Mutating an antibody Fv against a Bacillaceae amidase

A lysine in a loop of the target stands out at this site, because both chains of the starting antibody fragment reach it. The target is an N-acetylmuramoyl-L-alanine amidase from Bacillaceae, or possibly one domain of it. Every verdict on binding here, like every structure, comes from computation rather than measurement.

Target sequence: MNYNTIIIEIHYSAASRGYKKGAFQLRGRKPEYVALQFWKQINKELSYRAELEKVIVEGDQDITQLVKELEIEEWNKSMNDNLPF

Starting design: VH: DVQLQESGPSLVKPSQTLSLTCSVTGDSNPNRYWSWIRKFPGNRLEYMGYVLSPNLVIYNPSLKSRISITRDTSKNQYYLDLNSVTTEDTATYYCANHYLIYWGQGTLVTVSA VL: DIVLTQSPATLSVTPGNSVSLSCRASQSVDFRLHWYQQKSHESPRLLIKAASTRMSGIPSRFSGSGSGTDFTLSINSVETEDFGMYFCQQSFTDIDTFGGGTKLEIK

Here is the predicted structure of the unmutated complex.
């Protein structure tokens, strides 16, 4: 069993529904943090805003809410430090 | 209302395996990480590891080859096995959810000849 | 491993006075630092998550601040039920670590 590698599947909506799947090394990070970084990379590759729909790890564990909570926490901390509004 | 309850022996002999069960009630989301934590005499807390799926289990390197954390989602139960215990493994053992919001009551396990 | 150093080890305070508890991380944990209270014969109770977010049901006299390596838990006007152990915990890495604790006791 390889505890350092995790399979992450991200479903999102943009102009149409999209989906990406990858294998990642945890490298001392929590699964939801790695998934958030993967989501950020997907967003960089898109030319328009996308909505996170679902995050599945290891084929059957839905961690969507964990990832969304992390995204909100990072947004709130960034907004408080660097808020343009 | 999520509630967690640890169960298992309170006394284990050196070199044996310490085995504990965490029973979870009131949780409607089966896709949660579940963690084991222990508190030594002297108030030092140690995070032991967590389980999310059969293929996603993370262990504290200090416990590496001695620890096993498993689950049975049909029973909503989570298990800790710690092999080859010594008196230094005497501690109060807790199970908790991933963010350590919900904790069990804790169970004192003494390792003594 | 990220080492969390709490100071002081013991705080003696008269109820009604205010205190600050320190937690310093050996390397940055960003904002992933959390504060717990543990009274005798009880399980830890999460007070503050993510450096400054007070949990539901926690009195407003508790507040948290800091980021990176230096964090503070403040208790304004300590009440008798506040005496006990206080721990910080980081969740930045896959294996959490805890501080050694600060004992808050009556003076």
């Amino acid at each position: 069993m390889n505890y350092n590698t995790i399979i992450i599947e991200i479903h999102y909506s943009a102009a149409s529904r999209g989906y990406k799947k990858g294998a990642f090394q945890l490298r001392g990070r929590k699964p939801e943090y790695v998934a958030l970084q993967f989501w950020k990379q997907i967003n960089k590759e898109l030319s328009y805003r996308a909505e996170l729909e679902k995050v599945i790890v290891e084929g059957d564990q839905d961690i969507t809410q964990l990832v969304k909570e992390l995204e909100i926490e990072e947004w709130n901390k960034s907004m408080n430090d660097n808020l343009p509004f | 209302d999520v509630q967690l309850q640890e169960s298992g022996p309170s006394l284990v002999k050196p070199s044996q395996t310490l085995s504990l069960t965490c029973s979870v009630t009131g949780d409607s989301n089966p896709n949660r990480y579940w963690s084991w934590i222990r508190k030594f005499p002297g108030n030092r807390l140690e995070y032991m590891g967590y389980v999310l799926s059969p293929n996603l289990v993370i262990y504290n390197p200090s416990l590496k080859s001695r620890i096993s954390i498993t689950r049975d989602t049909s029973k909503n139960q989570y298990y800790l096995d710690l092999n080859s215990v010594t008196t230094e493994d005497t501690a109060t053992y807790y199970c908790a959810n991933h963010y350590l919001i919900y904790w069990g009551q804790g169970t004192l396990v003494t390792v003594s000849a | 491993d990220i080492v969390l150093t709490q100071s002081p080890a013991t705080l003696s305070v008269t109820p009604g006075n205010s205190v600050s508890l320190s937690c310093r991380a050996s390397q940055s944990v960003d904002f992933r630092l959390h504060w717990y209270q543990q009274k005798s014969h009880e399980s830890p109770r999460l007070l503050i998550k993510a450096a400054s977010t007070r949990m539901s049901g926690i009195p407003s006299r508790f507040s948290g601040s800091g980021s990176g390596t230096d964090f503070t838990l403040s208790i304004n006007s300590v009440e008798t039920e506040d005496f006990g152990m206080y721990f910080c915990q980081q969740s930045f890495t896959d294996i959490d670590t805890f501080g050694g604790g600060t004992k808050l006791e009556i003076k």

H: and L: mark the binder's heavy and light chains, and unprefixed residues belong to the target. Numbering is sequential along each chain and follows no antibody scheme.

That lysine, Lys30, initially rests against H:His98, hydrogen-bonds to the backbones of L:Thr93 and L:Asp94, and forms a salt bridge with L:Asp96. The heavy chain also covers Pro31, Glu58, Gln61 and Leu66, while the light chain meets the helical residues Glu73, Glu74 and Lys77. Each step mutates the running best and is compared with it.

Step 1. What does H:I58F do in CDR-H2?

Prediction: The variant comes out far behind and is dropped. H:Ile58 only grazes Leu26, and the mutant cannot be placed reliably on the target. A rigid ring may crowd this spot, but no modelled contacts confirm that.

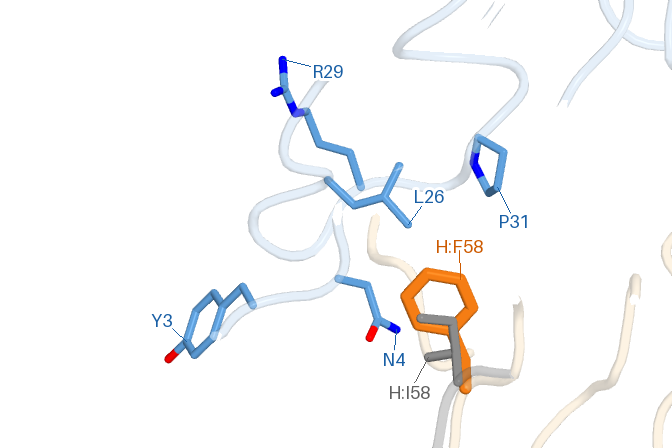
H:I58F near Leu26, Arg29 and Pro31, with the old side chain gray, the new one orange and target residues blue. In every panel, a dashed line is a polar contact in that particular model; only those that persist from model to model count as bonds in the text.

Step 2. How do H:P30K in CDR-H1 and H:L52I in CDR-H2 fare together?

Prediction: The pair is computed to be favorable and enters the running best. H:Ile52 lies against Pro31, whereas the leucine met Val57 and Gln61. H:Lys30 merely brushes Gln61, as the proline did. Elsewhere, H:Ser53 reaches Glu58 and framework H:Arg71 pairs with Asp60, though H:Tyr33 loses its hydrogen bond to Glu32. The heavy chain seems to settle differently, but neither mutation is tested alone.

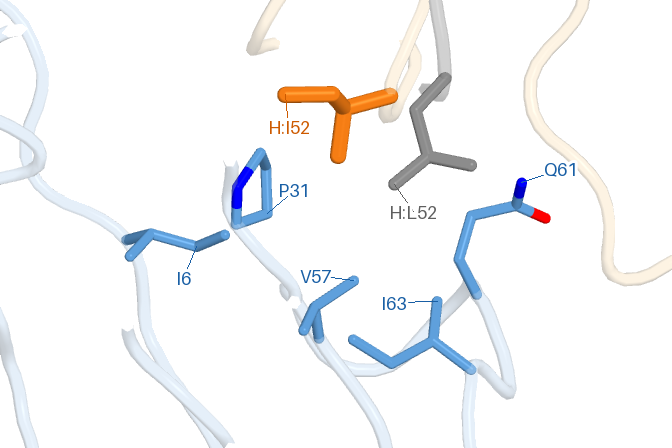
H:L52I with Ile6, Pro31, Val57 and Gln61.

Step 3. What follows from H:Y50N in CDR-H2 with L:F92R in CDR-L3?

Prediction: This design is expected to be a weaker binder, so neither mutation stays. The H:Tyr50 ring rests on Pro31, while asparagine finds no lasting partner. L:Arg92 swaps a faint contact with target Tyr33 for one with Gly28. Losing the ring against proline is a plausible cost.

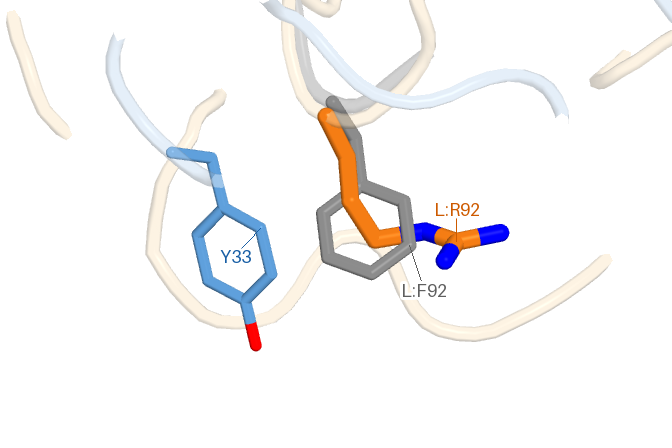
L:F92R beside target Tyr33.

Step 4. What about H:S53L in CDR-H2 with L:F92Y?

Prediction: The combination is predicted to bind worse and is set aside. H:Leu53 leaves Glu58 and only skims Gln61, while L:Tyr92 stays as marginal as the phenylalanine. H:Leu56 loses Asn4 and Glu58, and the H:Arg71 salt bridge breaks, suggesting that extra bulk displaces the loop.

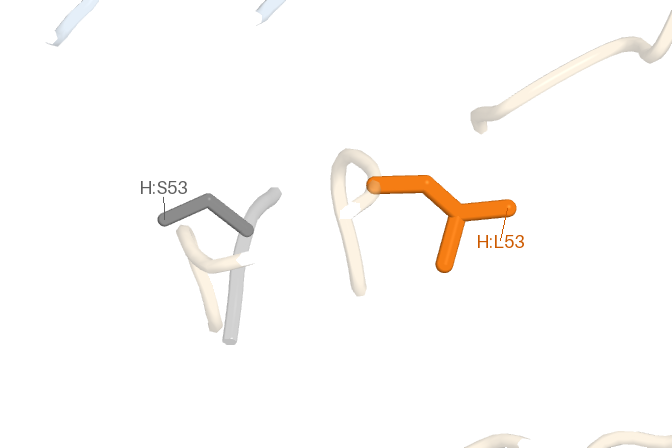
H:S53L, with the old binder laid onto the new pose and no target residue near enough to draw.

Step 5. How does the design respond to H:K30R, L:R32G and L:T93P?

Prediction: These mutations are computed to be strongly unfavorable and are discarded. No dependable complex emerges. Glycine cannot supply the salt bridges from L:Arg32 in CDR-L1 to Glu73 and Glu74, and proline may distort the CDR-L3 backbone that holds target Lys30. H:Lys30 has little contact to lose.

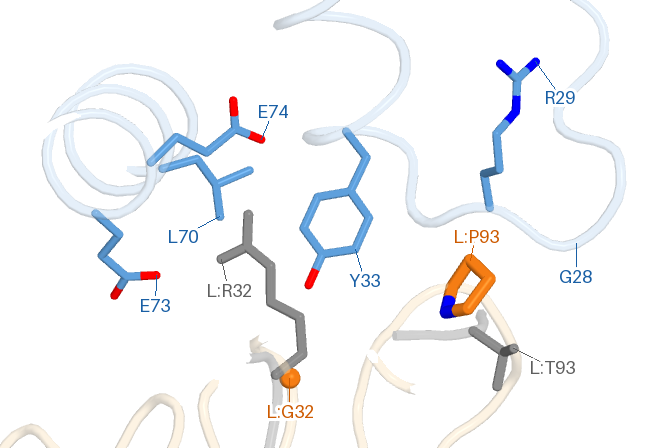
L:T93P and L:R32G laid onto the earlier pose, with Gly28, Arg29, Glu73 and Glu74.

Step 6. What happens with H:S53D plus L:S91V and L:I95D in CDR-L3?

Prediction: The variant falls far behind, leaving the running best unchanged. Beforehand, H:Ser53 touches Glu58, the L:Ser91 backbone hydrogen-bonds to target Tyr33, and L:Ile95 has no steady partner. The mutant's placement is uncertain, so repulsion between H:Asp53 and Glu58 is only a possibility.

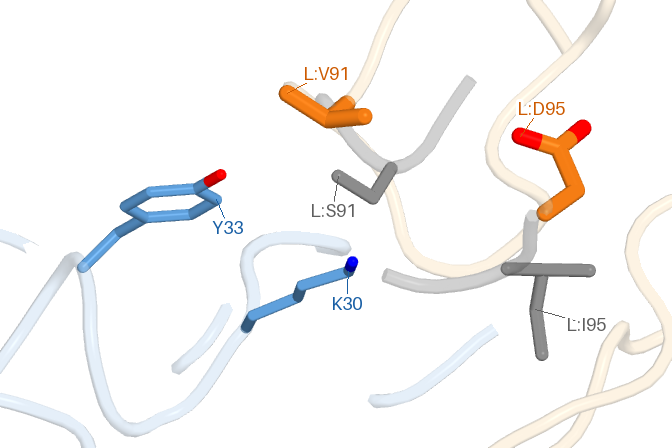
L:S91V and L:I95D with target Lys30 and Tyr33.

Step 7. Where do H:N31K, H:Y33G and H:I52S lead?

Prediction: A much weaker binder is expected, and none is retained. In CDR-H1, H:Asn31 meets Asp62 and H:Tyr33 covers Pro31, Gln61, Ile63 and Leu66; H:Ile52 also touches Pro31. The variant has no trustworthy pose, perhaps because glycine and serine remove too much nonpolar surface together.

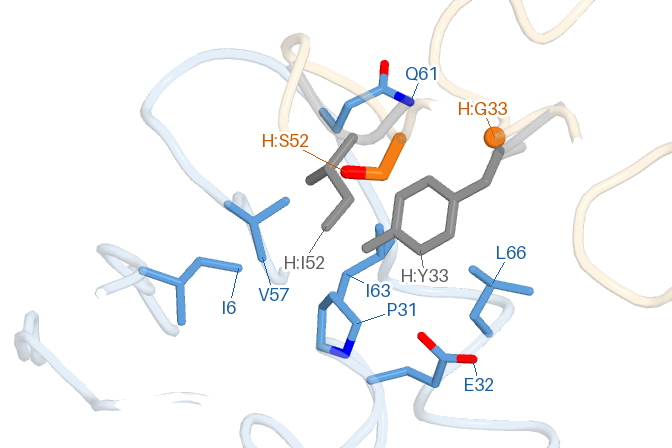
H:Y33G and H:I52S laid onto the earlier pose, with Pro31, Gln61, Ile63 and Leu66.

Step 8. What is the effect of L:F31I, L:S91Y and L:I95L?

Prediction: The set is predicted to be harmful and is left out. In CDR-L1, L:Phe31 spans Glu73, Glu74 and Lys77, whereas isoleucine misses Glu74. L:Tyr91 hydrogen-bonds to Glu73, and position L:95 remains unengaged. L:Lys49 switches from Glu73 to Glu69, and Lys77 trades hydrogen bonds with CDR-L2 for a salt bridge to L:Asp30. The broad phenylalanine ring may suit this helix better.

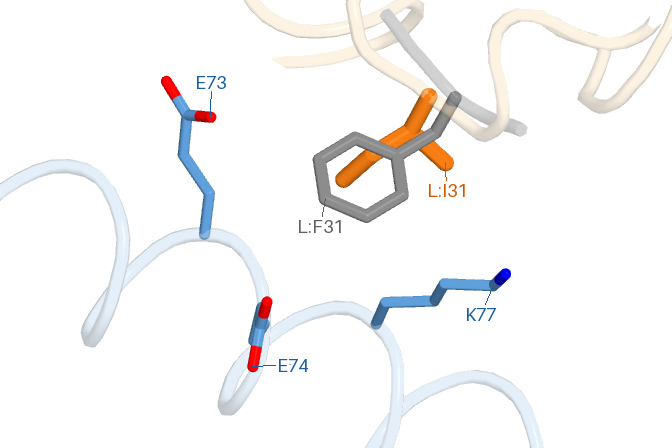
L:F31I with Glu73, Glu74 and Lys77.

Step 9. How does H:Y99T in CDR-H3 compare?

Prediction: Threonine comes out ahead and joins the running best. The tyrosine leans on Leu66, which threonine hardly reaches. Reduced contact does not explain the gain, though a smaller side chain might ease crowding.

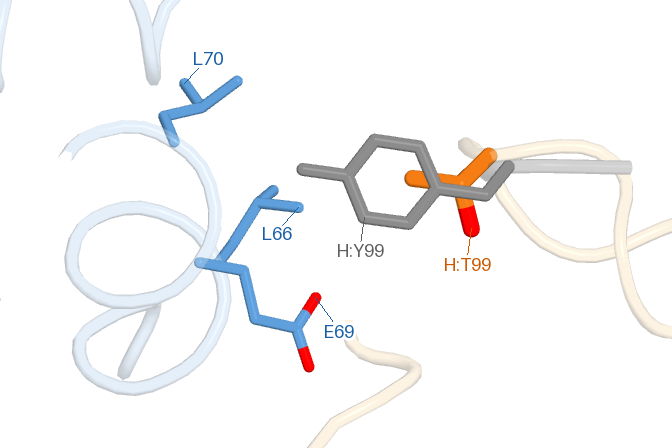
H:Y99T with Leu66, Glu69 and Leu70.

Step 10. What comes of H:S53N, L:R32Y and L:T93S?

Prediction: The design is predicted to bind far worse and is dropped. H:Asn53 still meets Glu58, and L:Ser93 preserves the backbone bond to Lys30. L:Tyr32 replaces the Glu74 salt bridge with a hydrogen bond and lies against target Tyr33 and Leu70, while H:Tyr33 loses Pro31. These modest shifts leave so large a setback unexplained.

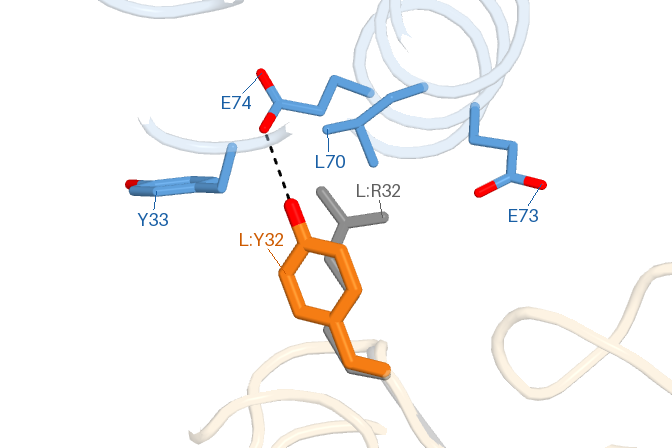
L:R32Y with target Tyr33, Leu70, Glu73 and Glu74.

Step 11. How do H:Y33T, H:L56Q and L:S91Y perform?

Prediction: They are computed to be unfavorable, so the running best stands. H:Thr33 exchanges packing against Pro31, Val57, Gln61 and Ile63 for a hydrogen bond to Gln61. In CDR-H2, H:Gln56 keeps Ile6 and Glu58 and bonds to Asn4 and the Thr5 backbone. L:Tyr91 again bonds to Glu73 as L:Lys49 loses it. The new hydrogen bonds, which compete with water, may not repay those losses.

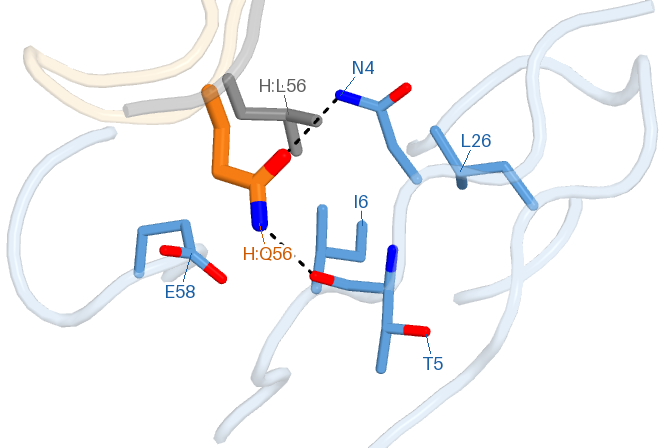
H:L56Q with Asn4, Thr5, Ile6 and Glu58.

Step 12. What results from H:Y33W, H:I52Q and H:S53H?

Prediction: This trio comes out far behind and is not kept. H:Trp33 retains Pro31 and Ile63 but loses Val57 and Gln61, which H:Gln52 takes up in place of Ile6 and Pro31. H:His53 moves from Glu58 to Asp60, whose salt bridge passes from H:Arg71 to H:Arg32. Added bulk and polarity may fit this largely nonpolar patch poorly.

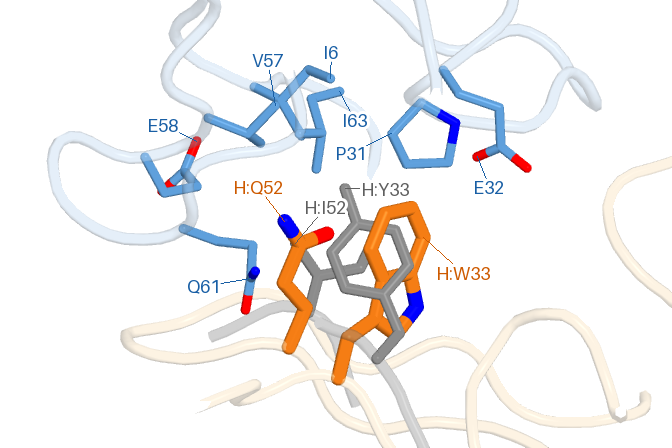
H:Y33W and H:I52Q with Ile6, Pro31, Val57, Gln61 and Ile63.

Step 13. What do H:Y33L, H:P54Q and L:A50G do?

Prediction: Together they are predicted to be helpful, and all carry forward. Of the tyrosine's partners, H:Leu33 keeps only Ile63. Position H:54 has no stable contact either way, and L:Gly50 in CDR-L2 loses the backbone bond to Lys77. Meanwhile H:Arg71 gains Gln61 and H:His98 gains Leu66. Leucine may let its neighbors approach, but the contacts give no clear explanation.

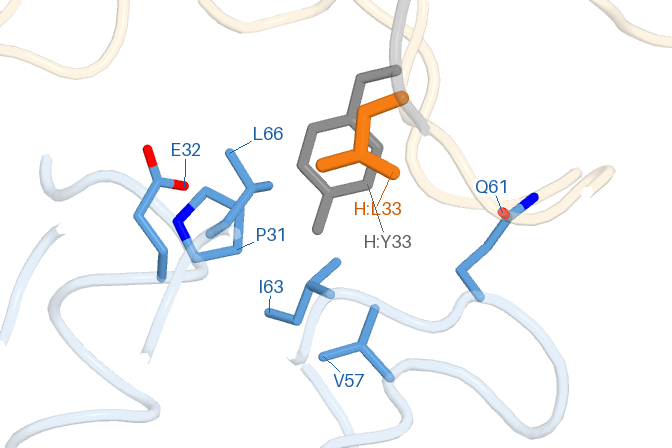
H:Y33L with Pro31, Val57, Gln61 and Ile63.

Step 14. What changes with H:K30T, H:N31S and H:H98Y?

Prediction: The variant comes out about level, and the running best is retained. In CDR-H3, H:Tyr98 preserves histidine's hydrogen bond to Glu32 and its contact with Leu66, so either polar ring seems workable. The two CDR-H1 positions go from no steady contact to glancing ones around Asp62.

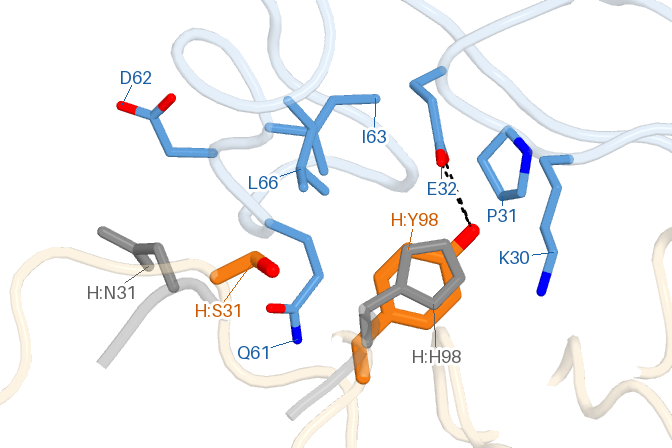
H:H98Y and H:N31S with Glu32, Asp62 and Leu66.

Step 15. How do H:V57P, L:R32F and L:G50A fare?

Prediction: The result is expected to be a stronger binder and becomes the running best. Restored L:Ala50 regains its backbone bond to Lys77 and touches Glu73. L:Phe32 keeps arginine's contact with Leu70 without the Glu74 salt bridge, which thus appears dispensable. H:Pro57, like the valine, makes no lasting contact but may stiffen CDR-H2. The individual contributions cannot be separated.

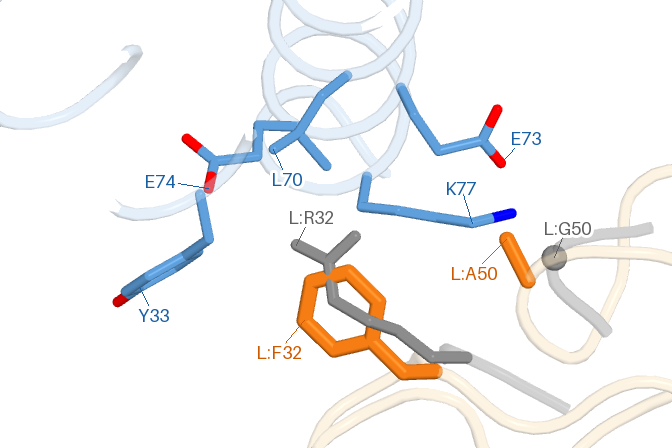
L:R32F and L:G50A with Leu70, Glu73, Glu74 and Lys77.

This design is the best overall and is predicted to bind far better than the start. It carries H:P30K, H:Y33L, H:L52I, H:P54Q, H:V57P, H:Y99T and L:R32F.

Final design: VH: DVQLQESGPSLVKPSQTLSLTCSVTGDSNKNRLWSWIRKFPGNRLEYMGYVISQNLPIYNPSLKSRISITRDTSKNQYYLDLNSVTTEDTATYYCANHTLIYWGQGTLVTVSA VL: DIVLTQSPATLSVTPGNSVSLSCRASQSVDFFLHWYQQKSHESPRLLIKAASTRMSGIPSRFSGSGSGTDFTLSINSVETEDFGMYFCQQSFTDIDTFGGGTKLEIK

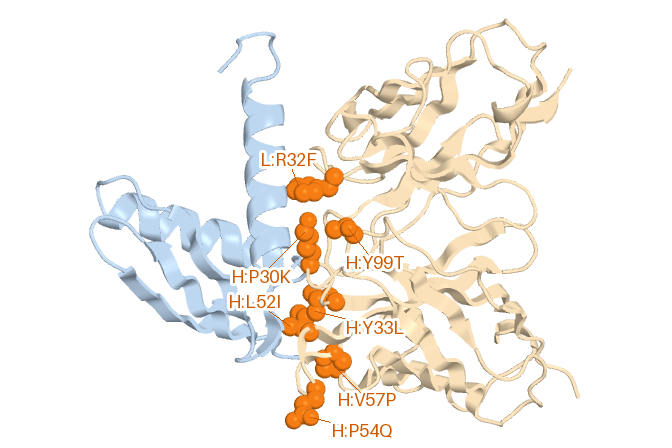
The final complex, with the target pale blue, the binder pale orange and side chains that differ from the start as orange spheres.

On the heavy chain, the predictions favor aliphatic side chains at H:52 and H:56 against Ile6, Leu26 and Pro31, and a small serine at H:53 beside Glu58. H:Arg71 supplies a positive charge for Asp60, and a polar ring at H:98 bonds to Glu32. Threonine is preferred to tyrosine at H:99, and leucine is accommodated at H:33.

On the light chain, the favored design holds Lys30 with L:Asp96 and the L:Thr93 backbone, and Gly28 with L:Asp94. L:Phe31 and L:Phe32 cover the helix from Leu70 to Lys77, while L:Lys49, L:Ala50, L:Ser52 and L:Thr53 provide polar partners for Glu73 and Lys77.

The predictions argue against phenylalanine at H:58. Less certainly, since these mutations appear only in combinations, they disfavor enlarging H:Ser53 or L:Ser91, making H:52 polar, replacing L:Thr93, removing the rings of H:Tyr50 or L:Phe31, and placing glycine, threonine or tryptophan at H:33.